Mutating a minibinder against an Actinosynnema subtilisin inhibitor domain-containing protein

The target is a subtilisin inhibitor domain-containing protein from Actinosynnema.

Target sequence: MHAKATGLLTALVVAGVVLTPQASAAEATWTDVELMVVHDHGSAVKARLICPPTEESTHPDSQAACAALDAVAGDLDALPVDDQAQCTYEWMPLTASATGMINGTSVQWERQYPNQCVLDSTTGVVFAVEASQPA

Starting minibinder, 90 residues: MRRLSYEEVVREIERVAKEGGYEVEAYQNPSRKSLSQRMYLIRDGEPKLEFSEEEEFDEEEYEEFFRNPEEYYREILERMLRRLKEALRR

Co-folded model of the target and the binder:
């Protein structure tokens, strides 16, 4: 059984699909994320971090937090760790979470830390939200 | 056998060290894919013994750490307690 489909048309439909990946640079770097820290007895503090910063960003130091995120390409698990910190081993846990958008990518991130010192040493200024409004 | 909670392991470390004549200073140093703890046994205001433990995670263990971080912190302290008991046995 032989089938020969020999309809060679030279009619190249120039799919002038000029896929120009011309995303504006600002769209690729947009961040709007809710950062929250919940303490073990249920009190919580949250901040909205907008990058580049606007007046709607409630993080206590939005410029520094945005710079820290940019330095790690928006990867919260890549934040530099202060390995010189001497944190106690007391168990007073905090849960840090980030929900929203980082660099145009949806994020739902959550980690528990044994105490404030470990949270601070692991996340630096990004989760330094304690001067923000209560959640 | 019932596992000790994190806080119970901490109390047991301090109890065992005190029976040996030491005070304990212990520290946690977080890192990206590992847990690191250091413990110093202090006598006469000076560190006399030092223990450190570090556990590095592969990718699967790192994801499990996110789901149950307390157990990972507790487990490394429990290894520290076993080493402490061995060091003070004689």
């Amino acid at each position: 059984m032989h089938a020969k489909a020999t309809g060679l048309l030279t009619a190249l439909v120039v799919a002038g699909v000029v896929l120009t990946p011309q995303a504006s640079a600002a769209e690729a770097t947009w961040t709007d994320v809710e950062l929250m820290v919940v303490h073990d007895h249920g009190s919580a503090v949250k901040a909205r971090l907008i990058c580049p910063p606007t007046e709607e960003s409630t993080h206590p130091d939005s410029q520094a937090a945005c710079a820290a995120l940019d330095a790690v390409a928006g990867d919260l698990d890549a934040l530099p760790v202060d390995d010189q910190a001497q944190c106690t081993y007391e168990w007073m846990p905090l849960t840090a979470s980030a929900t929203g958008m980082i660099n145009g990518t949806s994020v739902q991130w959550e980690r528990q830390y044994p105490n404030q010192c470990v949270l601070d040493s692991t996340t630096g200024v990004v989760f330094a939200v304690e001067a923000s409004q209560p959640a | 056998m019932r596992r000790l909670s994190y806080e119970e392991v901490v109390r047991e470390i301090e109890r065992v060290a005190k029976e040996g004549g030491y005070e304990v200073e212990a520290y946690q140093n977080p890192s990206r894919k590992s847990l690191s703890q250091r413990m110093y046994l202090i006598r006469d205001g000076e560190p006399k013994l030092e223990f450190s433990e570090e556990e590095e995670f592969d990718e699967e263990e790192y994801e499990e750490f996110f789901r149950n971080p307390e157990e990972y912190y507790r487990e490394i302290l429990e290894r520290m307690l076993r080493r402490l008991k061995e060091a003070l046995r004689r």

All structures and changes in binding described here come from computation, not from experiment.

1. V10→S leaves predicted binding about the same. In the binder's first helix, valine rests against target Y89, and the smaller, polar serine still reaches that ring. Binder Q28 also picks up packing against target C87 and T88. Valine's hydrophobic bulk seems to matter little here, and the starting sequence remains the working design.

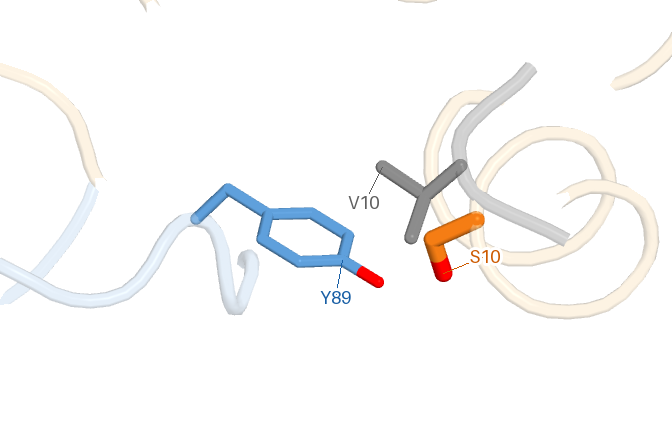
Binder V10→S beside target Y89, with the old side chain in gray, the new one in orange and target residues in blue. Only one of the repeated predictions is pictured each time, with dashes for its possible hydrogen bonds; the discussion ignores those that don't recur across predictions.

2. E14→M/F66→R/P69→R underperforms in silico and is dropped. Binder E14, in the first helix, only grazes target Y89, while binder F66 and P69, in the second and third helices, lie against target R111 and Q112 respectively. The variant has no reliable modelled placement. Putting two arginines near target R111 could cause charge repulsion, though no single mutation can be blamed.

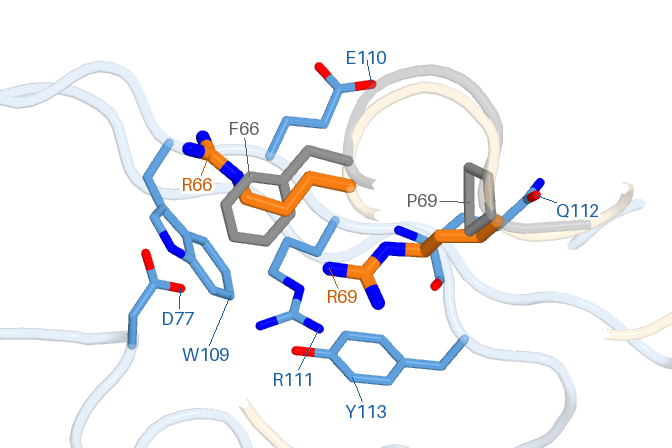
Binder F66→R/P69→R, overlaid on the earlier design's pose, near target R111, Q112 and Y113.

3. F65→Q is computed to be roughly neutral, so the working design keeps its phenylalanine. This second-helix ring just brushes target R111, and glutamine makes no lasting contact. Binder Y27 gains packing with target T88, while binder P30 and Y73 lose theirs with target S121 and W91. Position 65 appears peripheral in this pose.

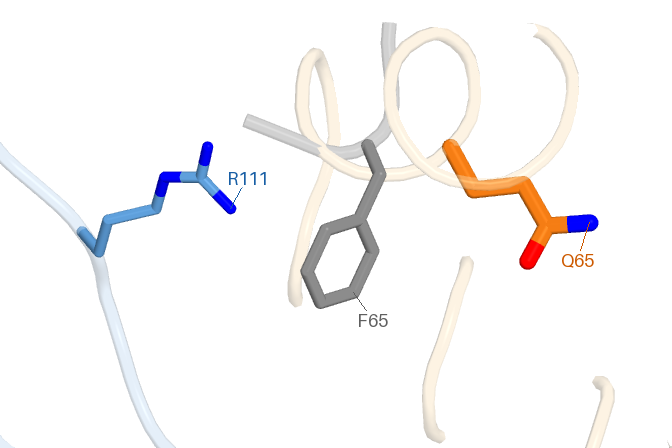
Binder F65→Q next to target R111.

4. Q28→E/P30→Y/L77→V is a poorer predicted binder and is not kept. On the binder's first strand, Q28 hydrogen-bonds to the backbone of target C87 and T88, and binder P30 sits against target V118 and S121. Binder L77, in the third helix, touches target Y89. The variant's docking is too uncertain to read new contacts from. A new charge and a large ring may both fit badly along such a closely held strand.

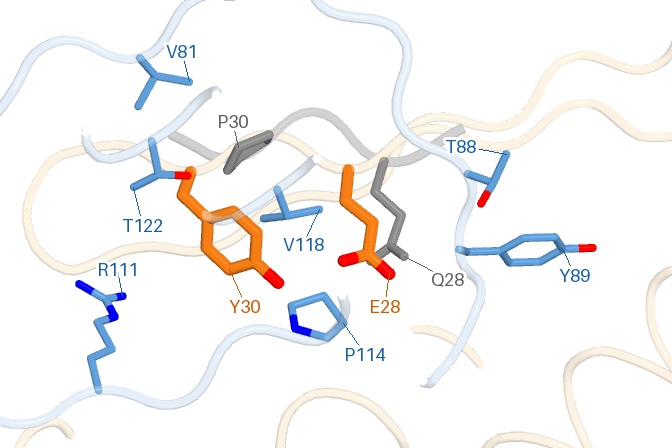
Binder Q28→E/P30→Y among target T88, Y89, P114 and V118.

5. The combination V10→I/A26→P/R32→Q is computed to be unfavorable and is set aside. Binder V10 and first-strand A26 both lean on target Y89, and the binder's loop residue R32 meets target A78. No dependable complex emerges after the change. Proline lacks a backbone NH and often distorts strands, which makes it a plausible culprit, but its effect is not separated from the others.

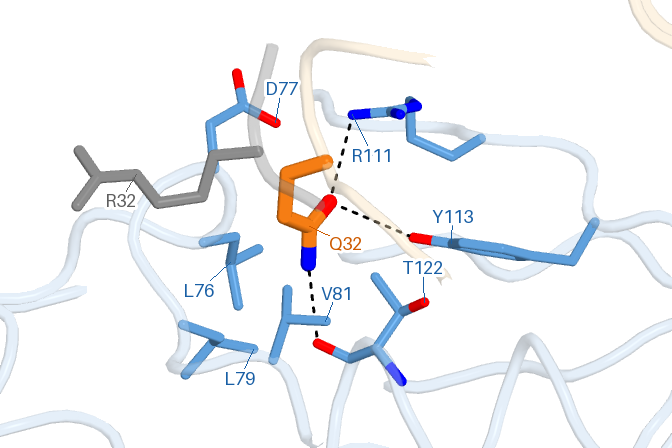
Binder R32→Q near target D77, L79 and V81.

6. E70→K outperforms the working design in silico and replaces it. Both glutamate and lysine lie against target W91 from the binder's third helix. Lysine offers a longer aliphatic stretch and a positive charge, either of which may suit the electron-rich indole better than a carboxylate does. Elsewhere, binder Q28 adds packing with target T88, and binder R32 leaves target A78.

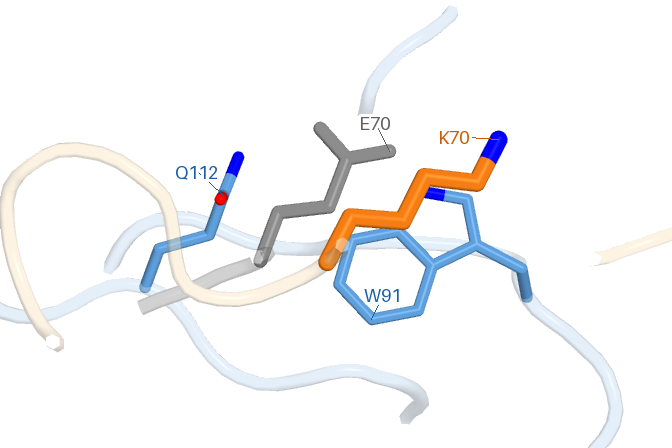
Binder E70→K beside target W91 and Q112.

7. With I13→Y/F66→Y/L77→A, predicted binding hardly moves, and the working design stays. In the binder's first helix, Y13 settles against target Y89, which isoleucine only skimmed, while binder A77 gives up leucine's contact with that ring. The gain and the loss may cancel. Binder Y66 meets target R111 as phenylalanine did, suggesting that either aromatic can fill this role.

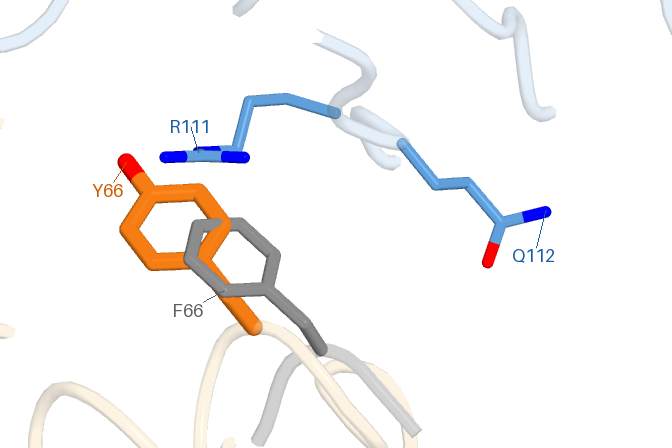
Binder F66→Y with target R111 and Q112.

8. Q28→S makes a poorer predicted binder and is not adopted. Serine preserves the strand's main-chain hydrogen bond with target C87, but loses glutamine's bond to the target T88 backbone and its packing with target T88, Y89 and P114. With the surrounding residues unchanged, the shorter side chain apparently gives up contacts that nothing replaces.

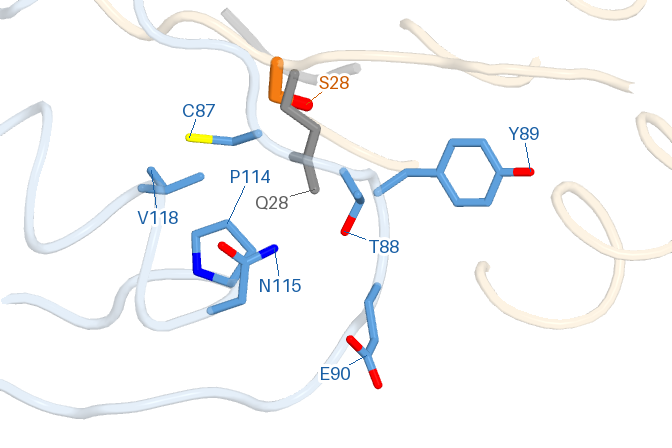
Binder Q28→S among target C87, T88, Y89 and P114.

9. Q28→S/N29→S/Q37→G outperforms by a wide margin in silico and becomes the working design. The binder shifts on the target, and its S28 keeps the main-chain bond with target C87 while also touching target Y89. Next along the strand, binder S29 loses asparagine's bond to the target A85 backbone and only grazes target D83 and A85. On the second strand, binder G37 comes just within reach of target Y89, where glutamine had no stable contact. Binder Y6 gains a hydrogen bond to the target W91 backbone, and binder R32 returns to target A78, although some packing is lost elsewhere. Since Q28→S alone was unfavorable, the benefit needs one or both of its companions, perhaps because smaller residues let the binder reseat.

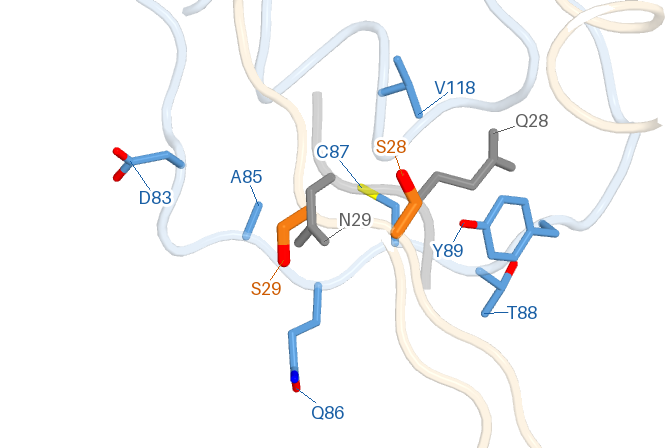
Binder Q28→S/N29→S along target D83, A85, C87 and Y89.

10. S28→F/R32→Q/K70→M is computed to be strongly unfavorable and is discarded. In the working design, binder S28 lies close against target C87 and Y89, binder R32 now hydrogen-bonds to the backbone of target D77 and L79, and binder K70 rests on target W91. The variant cannot be placed with any certainty. Phenylalanine may crowd the strand pairing, and glutamine may not reproduce arginine's bonds, but the contributions cannot be untangled.

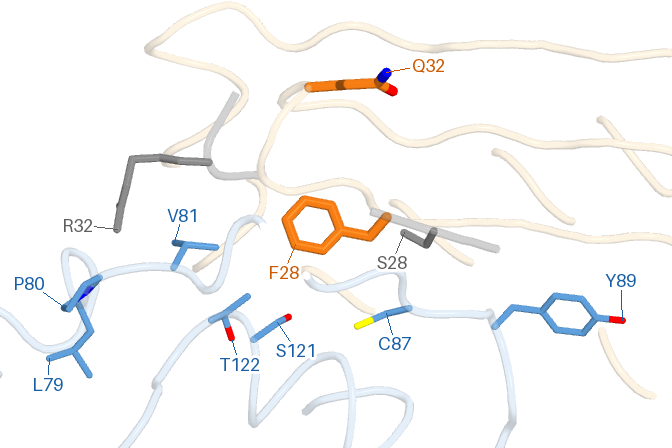
Binder S28→F/R32→Q with target L79, V81, C87 and Y89.

11. S28→I/F65→L/L77→V is a far poorer predicted binder, leaving the working design as it is. Beforehand, binder S28 and L77 both touch target Y89, and binder F65 sits on target P114. Afterwards there is no trustworthy pose to inspect. A bulky, branched residue may not fit where serine sits in the shifted interface, though trimming the two hydrophobic side chains could also contribute.

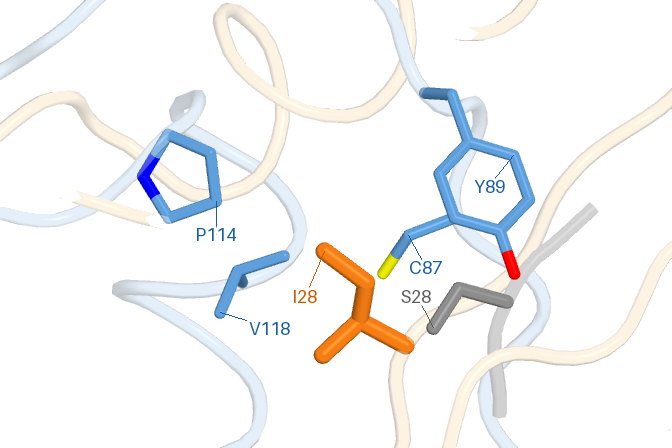
Binder S28→I, overlaid on the earlier design's pose, near target C87, Y89, P114 and V118.

12. V24→I/P69→A/I76→G is computed to be favorable, and all three mutations enter the working design. Binder position 24, on the first strand, has no persistent target contact with either residue. In the third helix, binder A69 retains proline's contact with target P114 but not those with W91 and Q112, and binder G76 largely withdraws from target Y89. These local changes do not explain the gain. It may be indirect, since binder S29 now hydrogen-bonds to the backbone of target A85 and C87, even as neighboring binder P30 loses some packing.

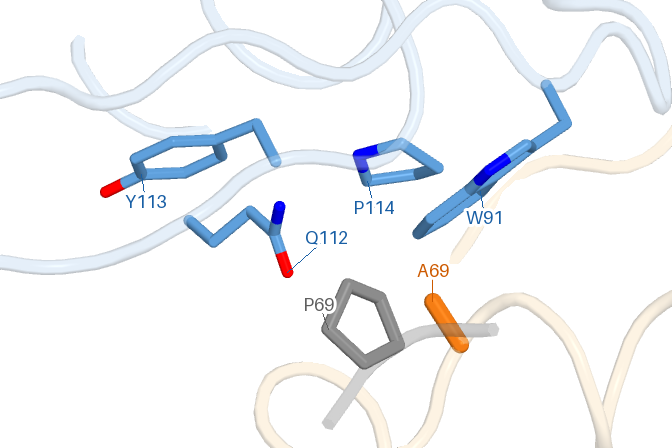
Binder P69→A beside target W91, Q112 and P114.

13. S29→R/S31→G/K48→E underperforms badly in silico and is rejected. Binder R29 lies against target D83 but forfeits serine's bonds to target A85 and C87. Binder position 31, on the same strand, is marginal before and after, and position 48, on the third strand, holds no lasting contact. The hydrogen bonds from binder R32 to target L79 and from binder Y73 to target T88 also disappear. Losing these links to the target backbone is a likely cause, although S29→R is not tested alone.

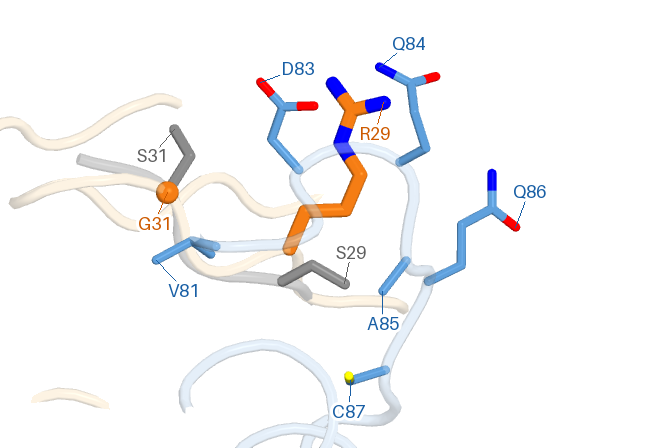
Binder S29→R/S31→G near target V81, D83, A85 and C87.

14. Y6→H gives a much poorer predicted binder, so tyrosine stays. From the first helix, binder Y6 hydrogen-bonds to the backbone of target Y89 and W91 and also presses against W91. The shorter histidine keeps only the bond to Y89. Binder S29 and Y73 lose their bonds to target C87 and T88 as well, which suggests that tyrosine's reach helps seat the binder along this whole loop.

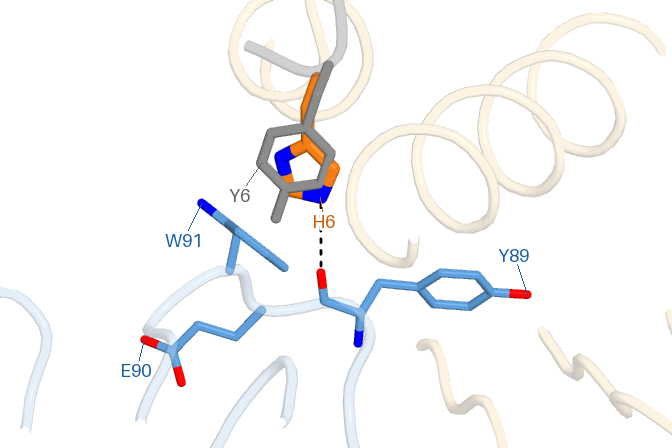
Binder Y6→H with target Y89, E90 and W91.

15. For S29→R/R32→M/K70→S the computed effect is highly unfavorable, and none of it is carried forward. Binder S29 and R32 normally bond to separate stretches of target backbone, while binder K70 covers target W91. The variant finds no convincing binding mode. Methionine's side chain cannot donate arginine's hydrogen bonds, serine offers the indole little surface, and arginine at 29 may again be a poor fit, so several supports probably weaken together.

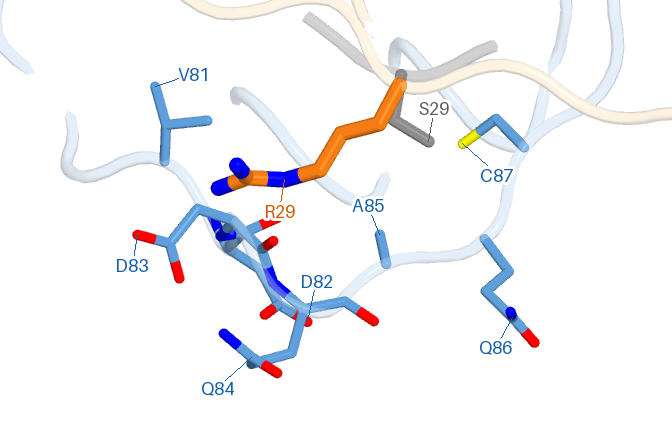
Binder S29→R, overlaid on the earlier design's pose, beside target D83, A85 and C87.

16. F66→L sharply underperforms the working design in silico and is not retained. Binder F66 spans target R111, Y113 and T122, whereas leucine reaches only Y113. Binder F65 also leaves target P114, and binder S29 loses its bond to target C87. A close approach of like charges, binder E63 and target D77, goes away but evidently does not compensate. This patch seems to need a broad, flat ring more than hydrophobicity alone.

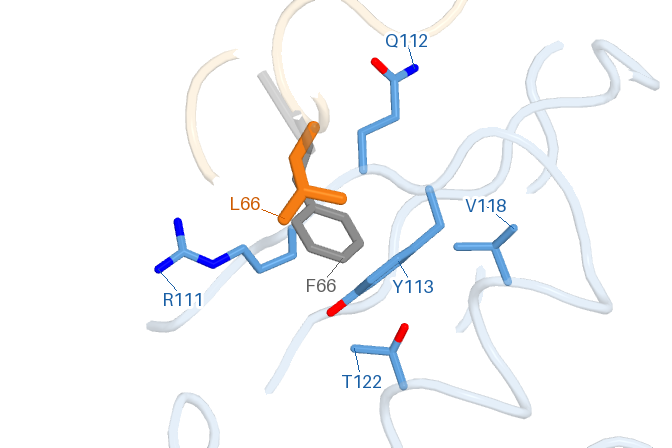
Binder F66→L among target R111, Y113 and T122.

17. Y73→L is a far poorer predicted binder, and the working design is unchanged. From the third helix, binder Y73 hydrogen-bonds to the target T88 backbone and nestles against target Y89, E90 and P114. Leucine keeps only the Y89 contact. Both the ring and its hydroxyl probably matter, though this mutation removes them together.

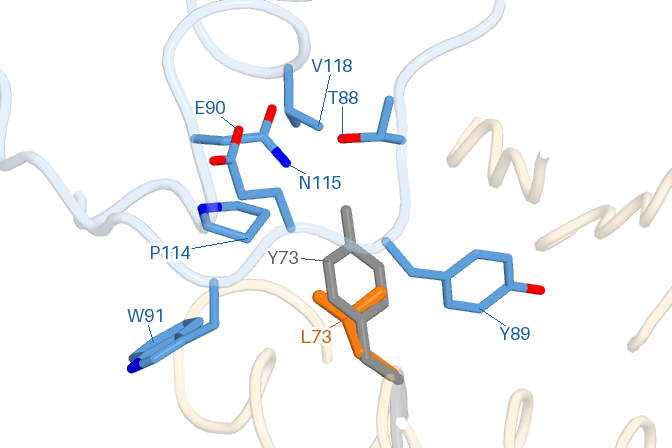
Binder Y73→L near target T88, Y89, E90 and P114.

The best design overall is variant 12, a far better predicted binder than the starting sequence, with a confidently modelled interface. It carries V24→I/Q28→S/N29→S/Q37→G/P69→A/E70→K/I76→G.

Final sequence: MRRLSYEEVVREIERVAKEGGYEIEAYSSPSRKSLSGRMYLIRDGEPKLEFSEEEEFDEEEYEEFFRNAKEYYREGLERMLRRLKEALRR

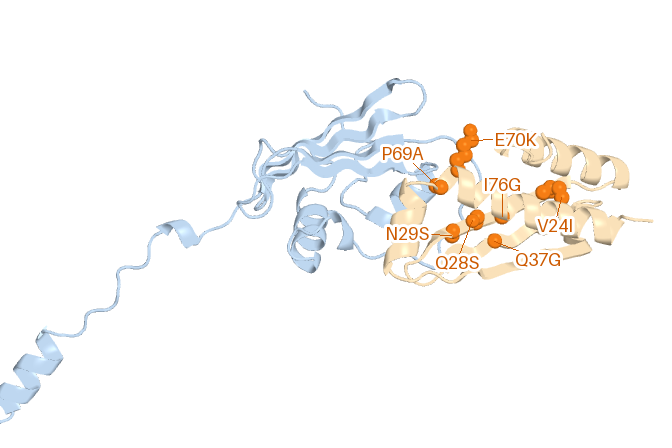
The whole final complex, with the target in pale blue, the binder in pale orange and side chains that differ from the start as orange spheres.

The predictions favor a binder that hydrogen-bonds to the backbone of the target's loops and sets aromatic rings around them. The clearest evidence comes from single mutations: binder Y6 serves target Y89 and W91, binder Y73 serves target T88 through E90 and P114, and binder F66 covers target R111, Y113 and T122. Against target W91, lysine is preferred to glutamate at binder position 70.

Along the binder's first strand, the favored arrangement has serines at 28 and 29 bonding to target C87 and A85, with glycine at binder position 37 on the second strand. These arrived as a set, and serine at 28 alone is computed to be unfavorable. Binder R32 adds a long hydrogen-bond donor for the backbone of target D77 and L79, although it was only ever changed alongside other residues. Binder positions 10 and 65 look tolerant, at least in the starting pose.

The predictions argue against histidine at binder position 6 and leucine at 66 or 73. With less certainty, because the mutations came in groups, they also disfavor bulky replacements for the two serines, proline at 26, and arginines at 66 and 69 near target R111.